# Shaping a minibinder against 6-carboxy-5,6,7,8-tetrahydropterin synthase

A loop histidine, with an aspartate on one side and an asparagine on the other, is the landmark of this site on the 6-carboxy-5,6,7,8-tetrahydropterin synthase from Cellvibrionales. Nearby lie a methionine-bearing loop and strands rich in polar side chains. The binder is a helical protein of 92 residues, with its third and fourth helices facing the site.

Target sequence: MHTVELYKEFRFDAAHFLPHAPDGHPNKRMHGHSFRVSVFMRGAPNAETGLLQDLQEVNEAIAKVHDLLDHNTLNEIAGLEVPTLENLSIFIFNALADALPTLYKVGVHRDSLHEGCEYVGRAA

Starting binder: GHLSPAALRAIARLIDYLRRNGIDPFDVFFPDDDDDDDVTWDDVFHNFFQFFEHYEYSEEASELLHLMTRYFKQYRHDPNFHRELREMIRNR

Predicted structure:
Amino acid sequence: MHTVELYKEFRFDAAHFLPHAPDGHPNKRMHGHSFRVSVFMRGAPNAETGLLQDLQEVNEAIAKVHDLLDHNTLNEIAGLEVPTLENLSIFIFNALADALPTLYKVGVHRDSLHEGCEYVGRAA
Amino acid sequence: GHLSPAALRAIARLIDYLRRNGIDPFDVFFPDDDDDDDVTWDDVFHNFFQFFEHYEYSEEASELLHLMTRYFKQYRHDPNFHRELREMIRNR
């Protein structure tokens, strides 16, 4: 038996500010980012079907999270009042976890700024 | 689609802000607009946020971003929004 990581990515654009940034810091003002999210499932494929996780189920779970985040001000979403990359990656993991039992890791990236956060929410 | 008077005013404020700051609004929303009938609403929104990702926000720019994010969300399913936005930029 082999352990694999299966993944899907999605993109969203949203506005935010960091309420605890110092006065005058650019992050204290409302600004926008493009985010790339990578969703990783991990485990052994089923021996009969060859599948770790049905990607249509992954797409459906992602669509709900995408609709919540995209075109929104993140600070106005319950649980994202302090919308750092760290908190956003944890939030997305938790929003997907019930629907995706094989969910292992969520990455949130700002590719144009060459930065990101990866949250491993399930033990390897 | 039918943009509300409030949405039209918000877009006009944004266009005026960009021009006052020496920014061509077409470069913000339509940077790759060579021969492109297939620019989607999502492309326009993404281009807007990509442009402003490195931008140093004034308080006015931040307010305009907040307003525009709300109107982009409100009109996300309007198939004509990108065409109406293009026309507003041309005429203003």
């Amino acid at each position: 038996m082999h352990t694999v990581e299966l993944y899907k990515e999605f993109r969203f654009d949203a506005a935010h500010f960091l309420p605890h940034a110092p006065d005058g810091h650019p992050n204290k003002r409302m600004h926008g980012h493009s985010f790339r999210v990578s969703v990783f499932m991990r485990g052994a494929p089923n021996a009969e079907t060859g599948l770790l996780q049905d990607l249509q189920e992954v797409n459906e779970a992602i669509a709900k999270v995408h609709d919540l985040l995209d075109h929104n001000t993140l600070n106005e979403i319950a649980g994202l009042e302090v919308p750092t990359l760290e908190n956003l990656s944890i939030f997305i993991f938790n929003a997907l976890a019930d629907a995706l039992p094989t969910l292992y890791k969520v990455g949130v990236h700002r590719d144009s700024l060459h930065e990101g956060c990866e949250y491993v929410g399930r033990a390897a | 689609g039918h943009l509300s008077p409030a949405a039209l005013r918000a877009i006009a404020r944004l266009i005026d802000y960009l021009r006052r700051n020496g920014i061509d609004p077409f470069d913000v929303f339509f940077p790759d607009d060579d021969d492109d009938d297939d620019v989607t609403w999502d492309d326009v929104f993404h281009n807007f946020f990509q442009f402003f990702e490195h931008y140093e926000y004034s308080e006015e720019a931040s307010e305009l971003l907040h307003l525009m994010t709300r109107y982009f969300k409100q009109y996300r399913h309007d198939p004509n929004f990108h065409r109406e936005l293009r026309e507003m930029i041309r005429n203003r």

All structures and binding effects here come from computation, and none from measurement. Every swap is in the binder, and each mutant is compared with its parent, the best design up to that point.

## The strands and the flanking loops

E53L is predicted to destabilize the complex. The parent's glutamate hydrogen-bonds to the target's H33, S112 and S34 backbone, and lies against L113. With leucine, the model cannot place the binder reliably. Leucine might suit L113, but it cannot make those hydrogen bonds, which is the likely cost.

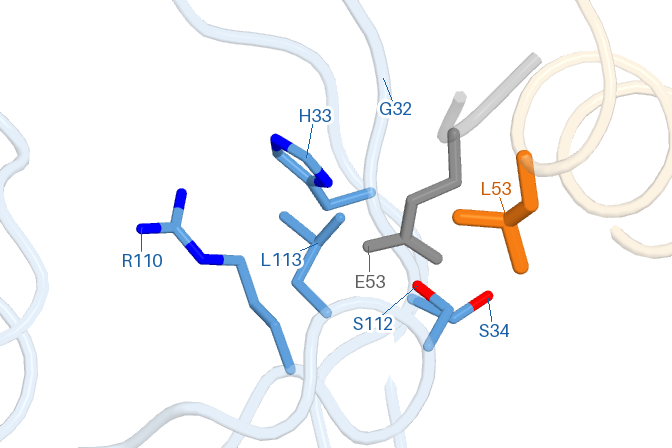
The E53L swap near the target's H33, S34, S112 and L113, with the old side chain gray, the new one orange and target residues blue. Throughout, dashed lines are the polar contacts of just the one model drawn; the text counts only contacts that most of the models share.

Y57W with L65E is computed to be unfavorable. Binder Y57 rests on the target's H31 and bonds to R29 and G32, while L65 covers A15, M30 and H31. The mutant's position is uncertain. A charge on that partly nonpolar patch could be costly, though the bulkier tryptophan may contribute too.

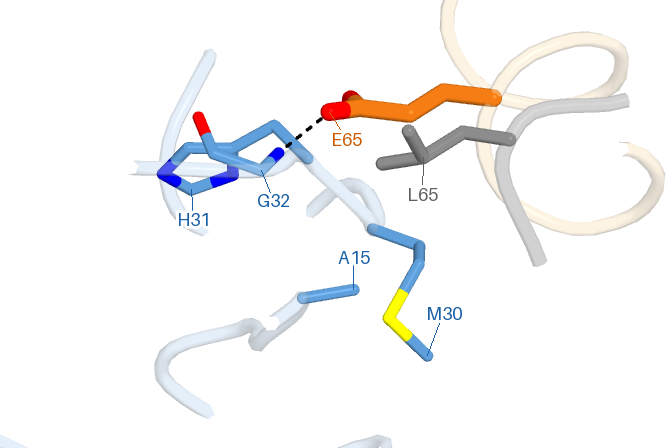
L65E beside the target's A15, M30, H31 and G32.

H46Y is less likely to bind, by the model. The histidine sits against the target's R11 and D13 and hydrogen-bonds to D13. No dependable arrangement emerges for tyrosine, whose longer reach may spoil that pairing.

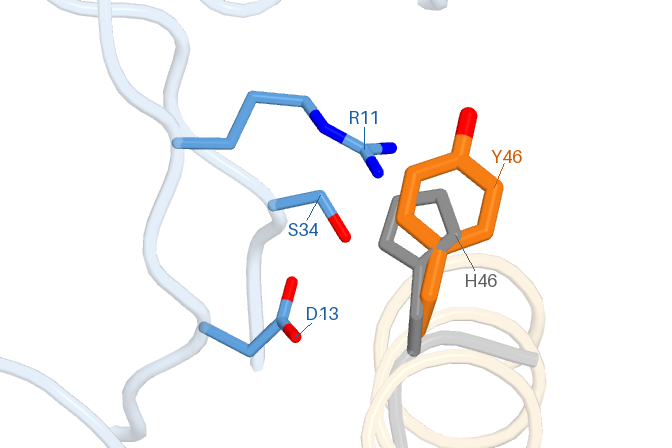
H46Y with the target's R11, D13 and S34.

For D42N with F72Y, predicted affinity is lower. Binder D42 lies near the like-charged D70 of the target, and F72 only grazes H71. Removing a repulsion looks helpful on paper, but the mutant has no well-defined binding mode, and the parent's contacts do not say why.

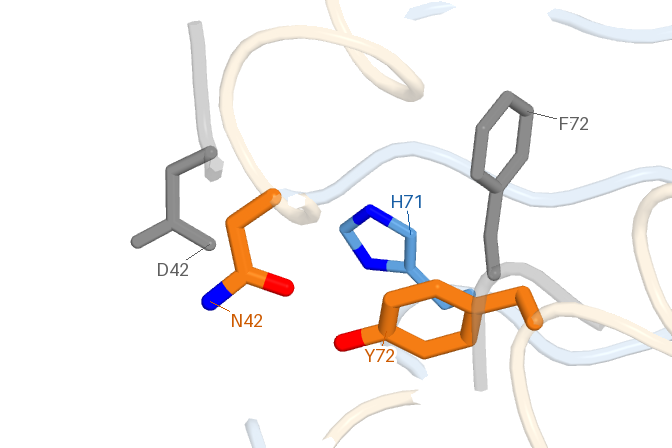
F72Y and D42N, shown with the target's H71.

F45Y with L65Y is predicted to destabilize the complex. Binder F45 leans on the target's D13 and H71, and L65 on the patch around A15. The model again leaves the docking unresolved. Both swaps add bulk and a hydroxyl where packing may be close, and either could be responsible.

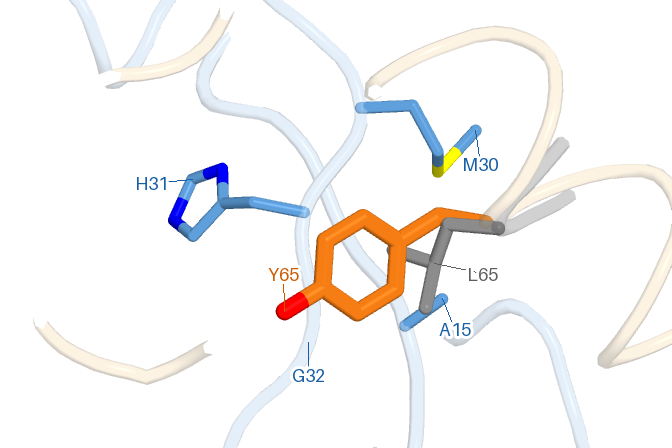
L65Y against the target's A15, M30, H31 and G32.

Y57M with H66Y is computed to be favorable. Methionine keeps the backbone hydrogen bond to the target's R29 and the contact with H31, but gives up the bond to G32. Y66 bonds to the target's E76, as histidine did, and rests on T73 where histidine rested on M30. Its hydroxyl is a natural partner for a carboxylate, but the gain cannot be assigned to one swap. Both carry forward into the new parent.

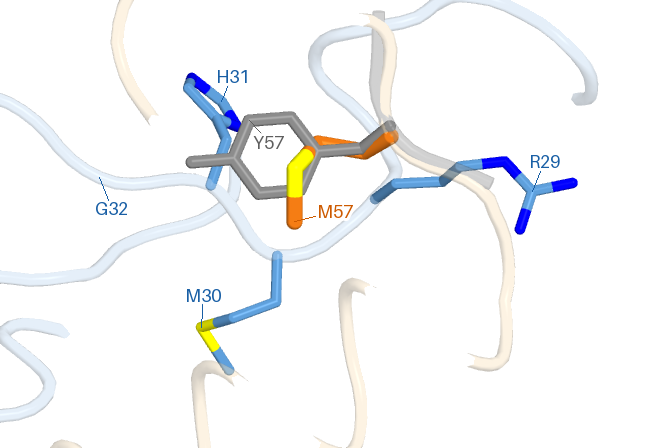
Y57M alongside the target's R29, M30, H31 and G32.

## The H71 loop and the H33 strand

With K73R, predicted affinity is much higher. Lysine simply lies along the target's H71 and N72. Arginine keeps those contacts and adds hydrogen bonds to the backbone of D67 and D70, while binder T69 gains a contact with the target's A15. The broad guanidinium group, with its several donors, probably bridges two carbonyls in a way lysine cannot. This mutant becomes the parent.

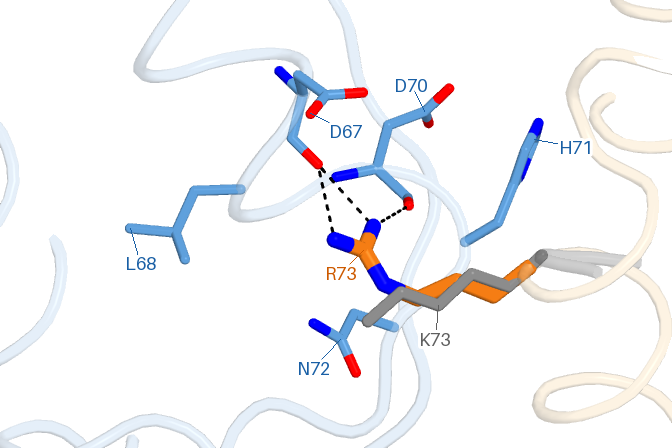
K73R at the target's D67, D70, H71 and N72.

E53Y with M57D is far less likely to bind, by the model. Y53 retains the contact with the target's L113 but loses the hydrogen bonds to H33, S34 and S112. D57 only brushes the target's R29, losing the backbone bond and forming no salt bridge. The damage at position 53 echoes E53L, though both swaps remove polar contacts.

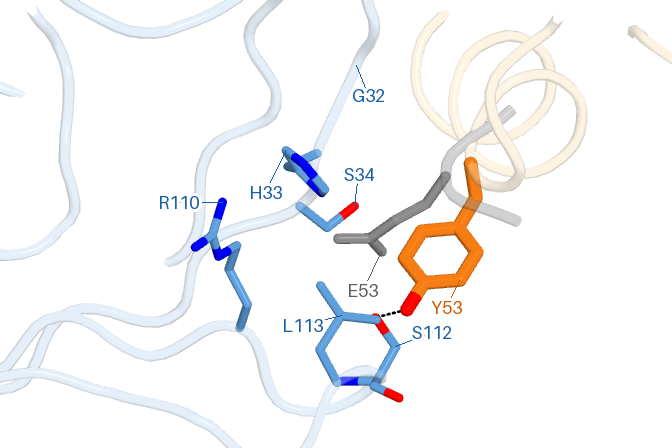
E53Y among the target's H33, S34, S112 and L113.

R73Q is predicted to destabilize the complex severely. Glutamine touches only the target's H71, without the N72 contact or either backbone bond, and binder T69 leaves A15. A salt bridge gained between binder R76 and target D70 does not compensate. A shorter, neutral donor appears unable to do arginine's job.

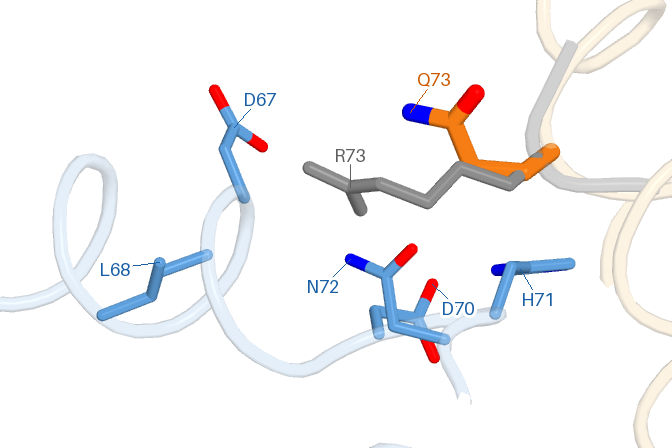
R73Q next to the target's D67, D70, H71 and N72.

E53Q with S62V is computed to be strongly unfavorable. In the parent, E53 holds its network around the target's H33, and S62 bonds to the M30 backbone. The mutant cannot be positioned with any certainty. Glutamine keeps the shape but drops the charge, and valine lacks the hydroxyl, so either network may be failing.

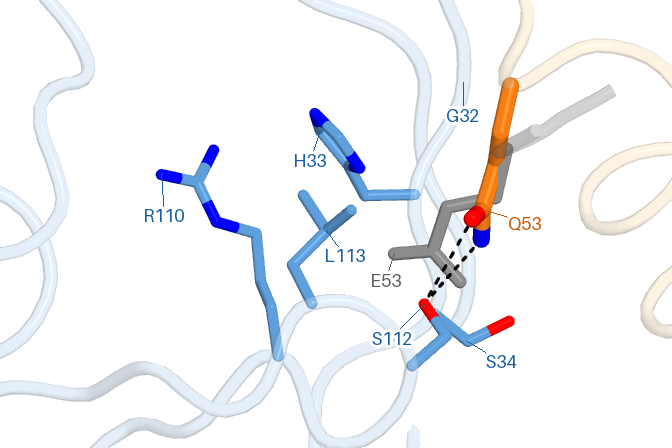
E53Q facing the target's H33, S34 and S112.

F45V with E87D is more likely to bind, by the model. Valine sits against the target's H71, as phenylalanine does in the parent, and position 87 on the fifth helix makes no lasting target contact in either form. The contacts do not explain the gain, though they suggest that H71 needs no aromatic partner here. The parent now takes on both swaps.

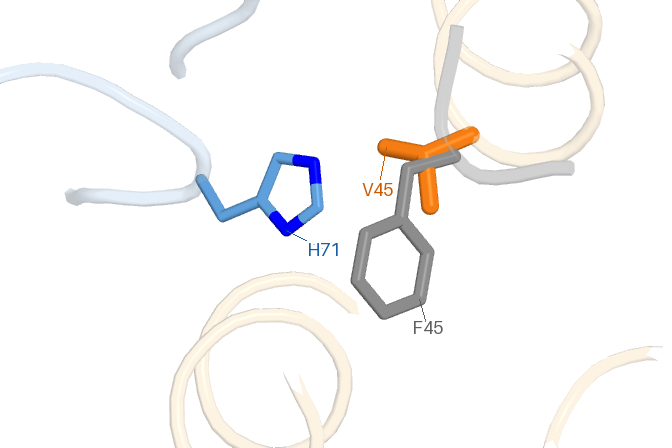
F45V beside the target's H71.

For M57F with R73K, predicted affinity is much lower. F57 keeps its backbone bond and adds packing on the target's R29 and H31, but K73 loses the bonds to D67 and D70. Contacts also shift elsewhere, with binder W41 leaving the target's H71. Given the earlier single swaps at 73, losing arginine is the likelier cause.

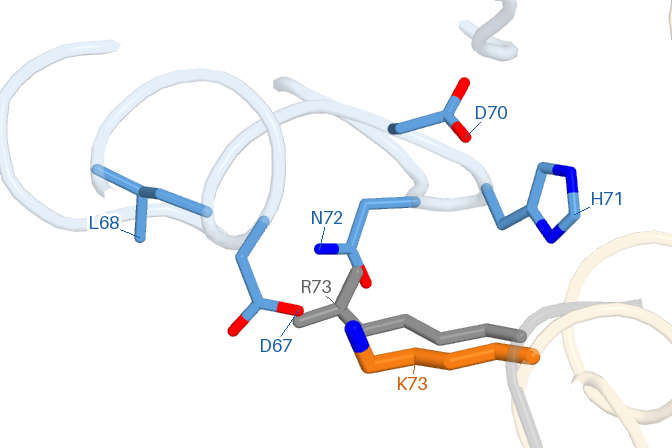
R73K near the target's D67, D70, H71 and N72.

V45E is computed to be unfavorable. Glutamate still lies against the target's H71 and even adds a hydrogen bond to it, but binder W41 loses H71 and F49 loses the target's A15. Despite a few gains elsewhere, the new bond may not repay the lost packing and the cost of drawing a charge out of water.

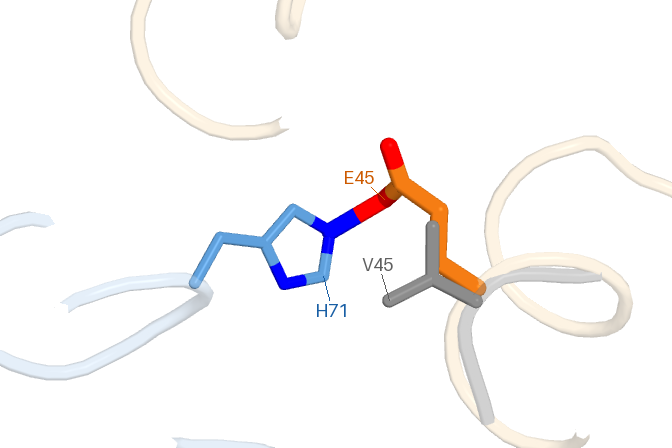
V45E with the target's H71.

## The M30 loop and the D13 strand

Q50Y with Y66I is predicted to destabilize the complex considerably. Binder Q50 hydrogen-bonds to the target's S34, whereas Y50 rests on S112 instead. I66 keeps only M30, losing T73 and the bond to E76. Each swap trades away a hydrogen bond, so both are plausible causes.

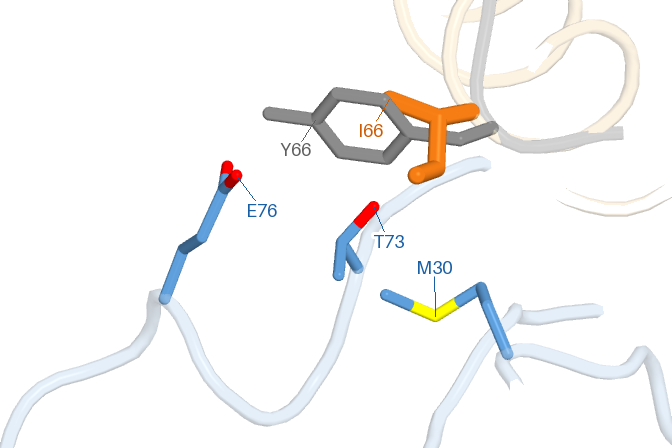
Y66I by the target's M30, T73 and E76.

H46E with L65S is much less likely to bind, by the model. E46 forms a salt bridge with the target's R11, but the bonds to D13 and S34 disappear, as does binder D43's own bridge to R11. One salt bridge thus replaces another, and an acid is probably a poor neighbor for D13. Meanwhile the small S65 no longer holds the target's A15, H31 and G32, which may matter just as much.

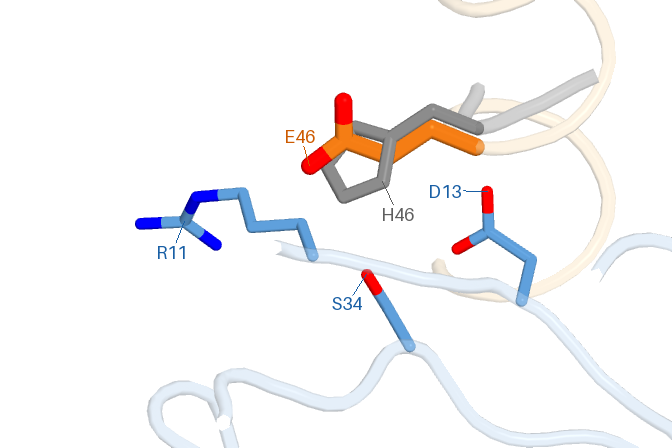
H46E near the target's R11, D13 and S34.

E59P leaves predicted affinity essentially unchanged. Glutamate only skims the target's R29, and proline settles against it. Proline is often tolerated near the start of a helix, as here, and there is little interaction to lose. The parent keeps E59.

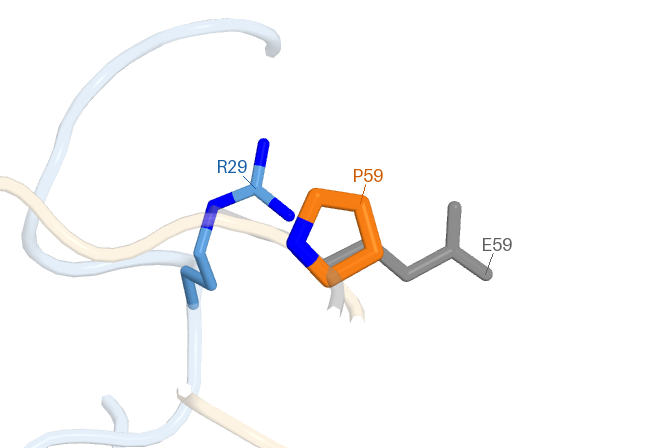
E59P beside the target's R29.

F49V with Q50H is computed to be highly unfavorable. Binder F49 spans the target's D13, A14, A15 and G32. Valine keeps D13 and G32 and picks up H33, but misses both alanines. H50 loses the bond to the target's S34, and binder D43 and H46 let go of R11. Reduced coverage and the missing bond could both contribute.

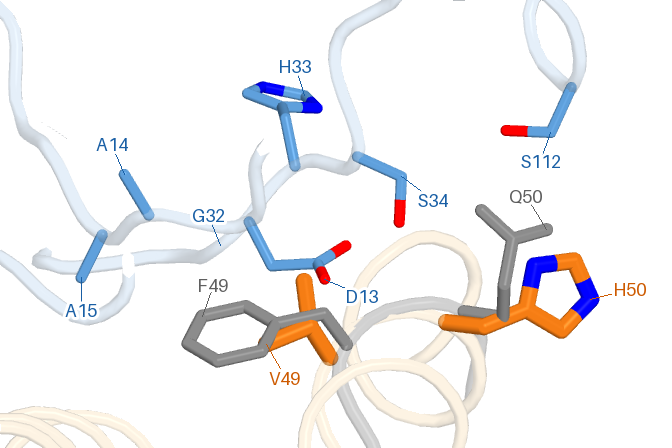
F49V and Q50H with the target's D13, A14, A15, G32, H33, S34 and S112.

## The interface as a whole

The best design carries F45V, Y57M, H66Y, K73R and E87D. Its interface is modelled with confidence, and it is predicted to bind far better than the starting binder.

Final binder: GHLSPAALRAIARLIDYLRRNGIDPFDVFFPDDDDDDDVTWDDVVHNFFQFFEHYEMSEEASELLYLMTRYFRQYRHDPNFHRELRDMIRNR

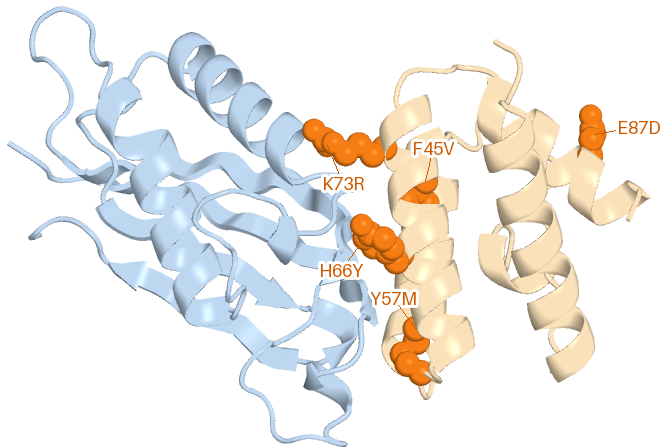
The whole final complex, with the target pale blue, the binder pale orange and the side chains that differ from the start as orange spheres.

The predictions most clearly favor arginine at binder position 73, donating hydrogen bonds to the target's backbone at D67 and D70. They also favor glutamate at 53 for the target's H33 and S112, histidine at 46 for D13 and S34, and a nonpolar residue such as valine at 45 against H71.

Other preferences rest on paired swaps and are less certain. These are a broad ring at 49 and leucine at 65 over the target's A15 and G32, tyrosine at 66 reaching E76, and glutamine at 50 and serine at 62 bonding to S34 and the M30 backbone. Methionine serves at 57, where the contact runs through the binder's backbone, and position 59 tolerates proline.

The predictions argue against replacing R73 even with lysine, exchanging hydrogen-bonding side chains for hydrophobic bulk, or placing acids at the packing positions 45 and 65. A new hydrogen bond or salt bridge is not expected to help if it displaces the contacts around it.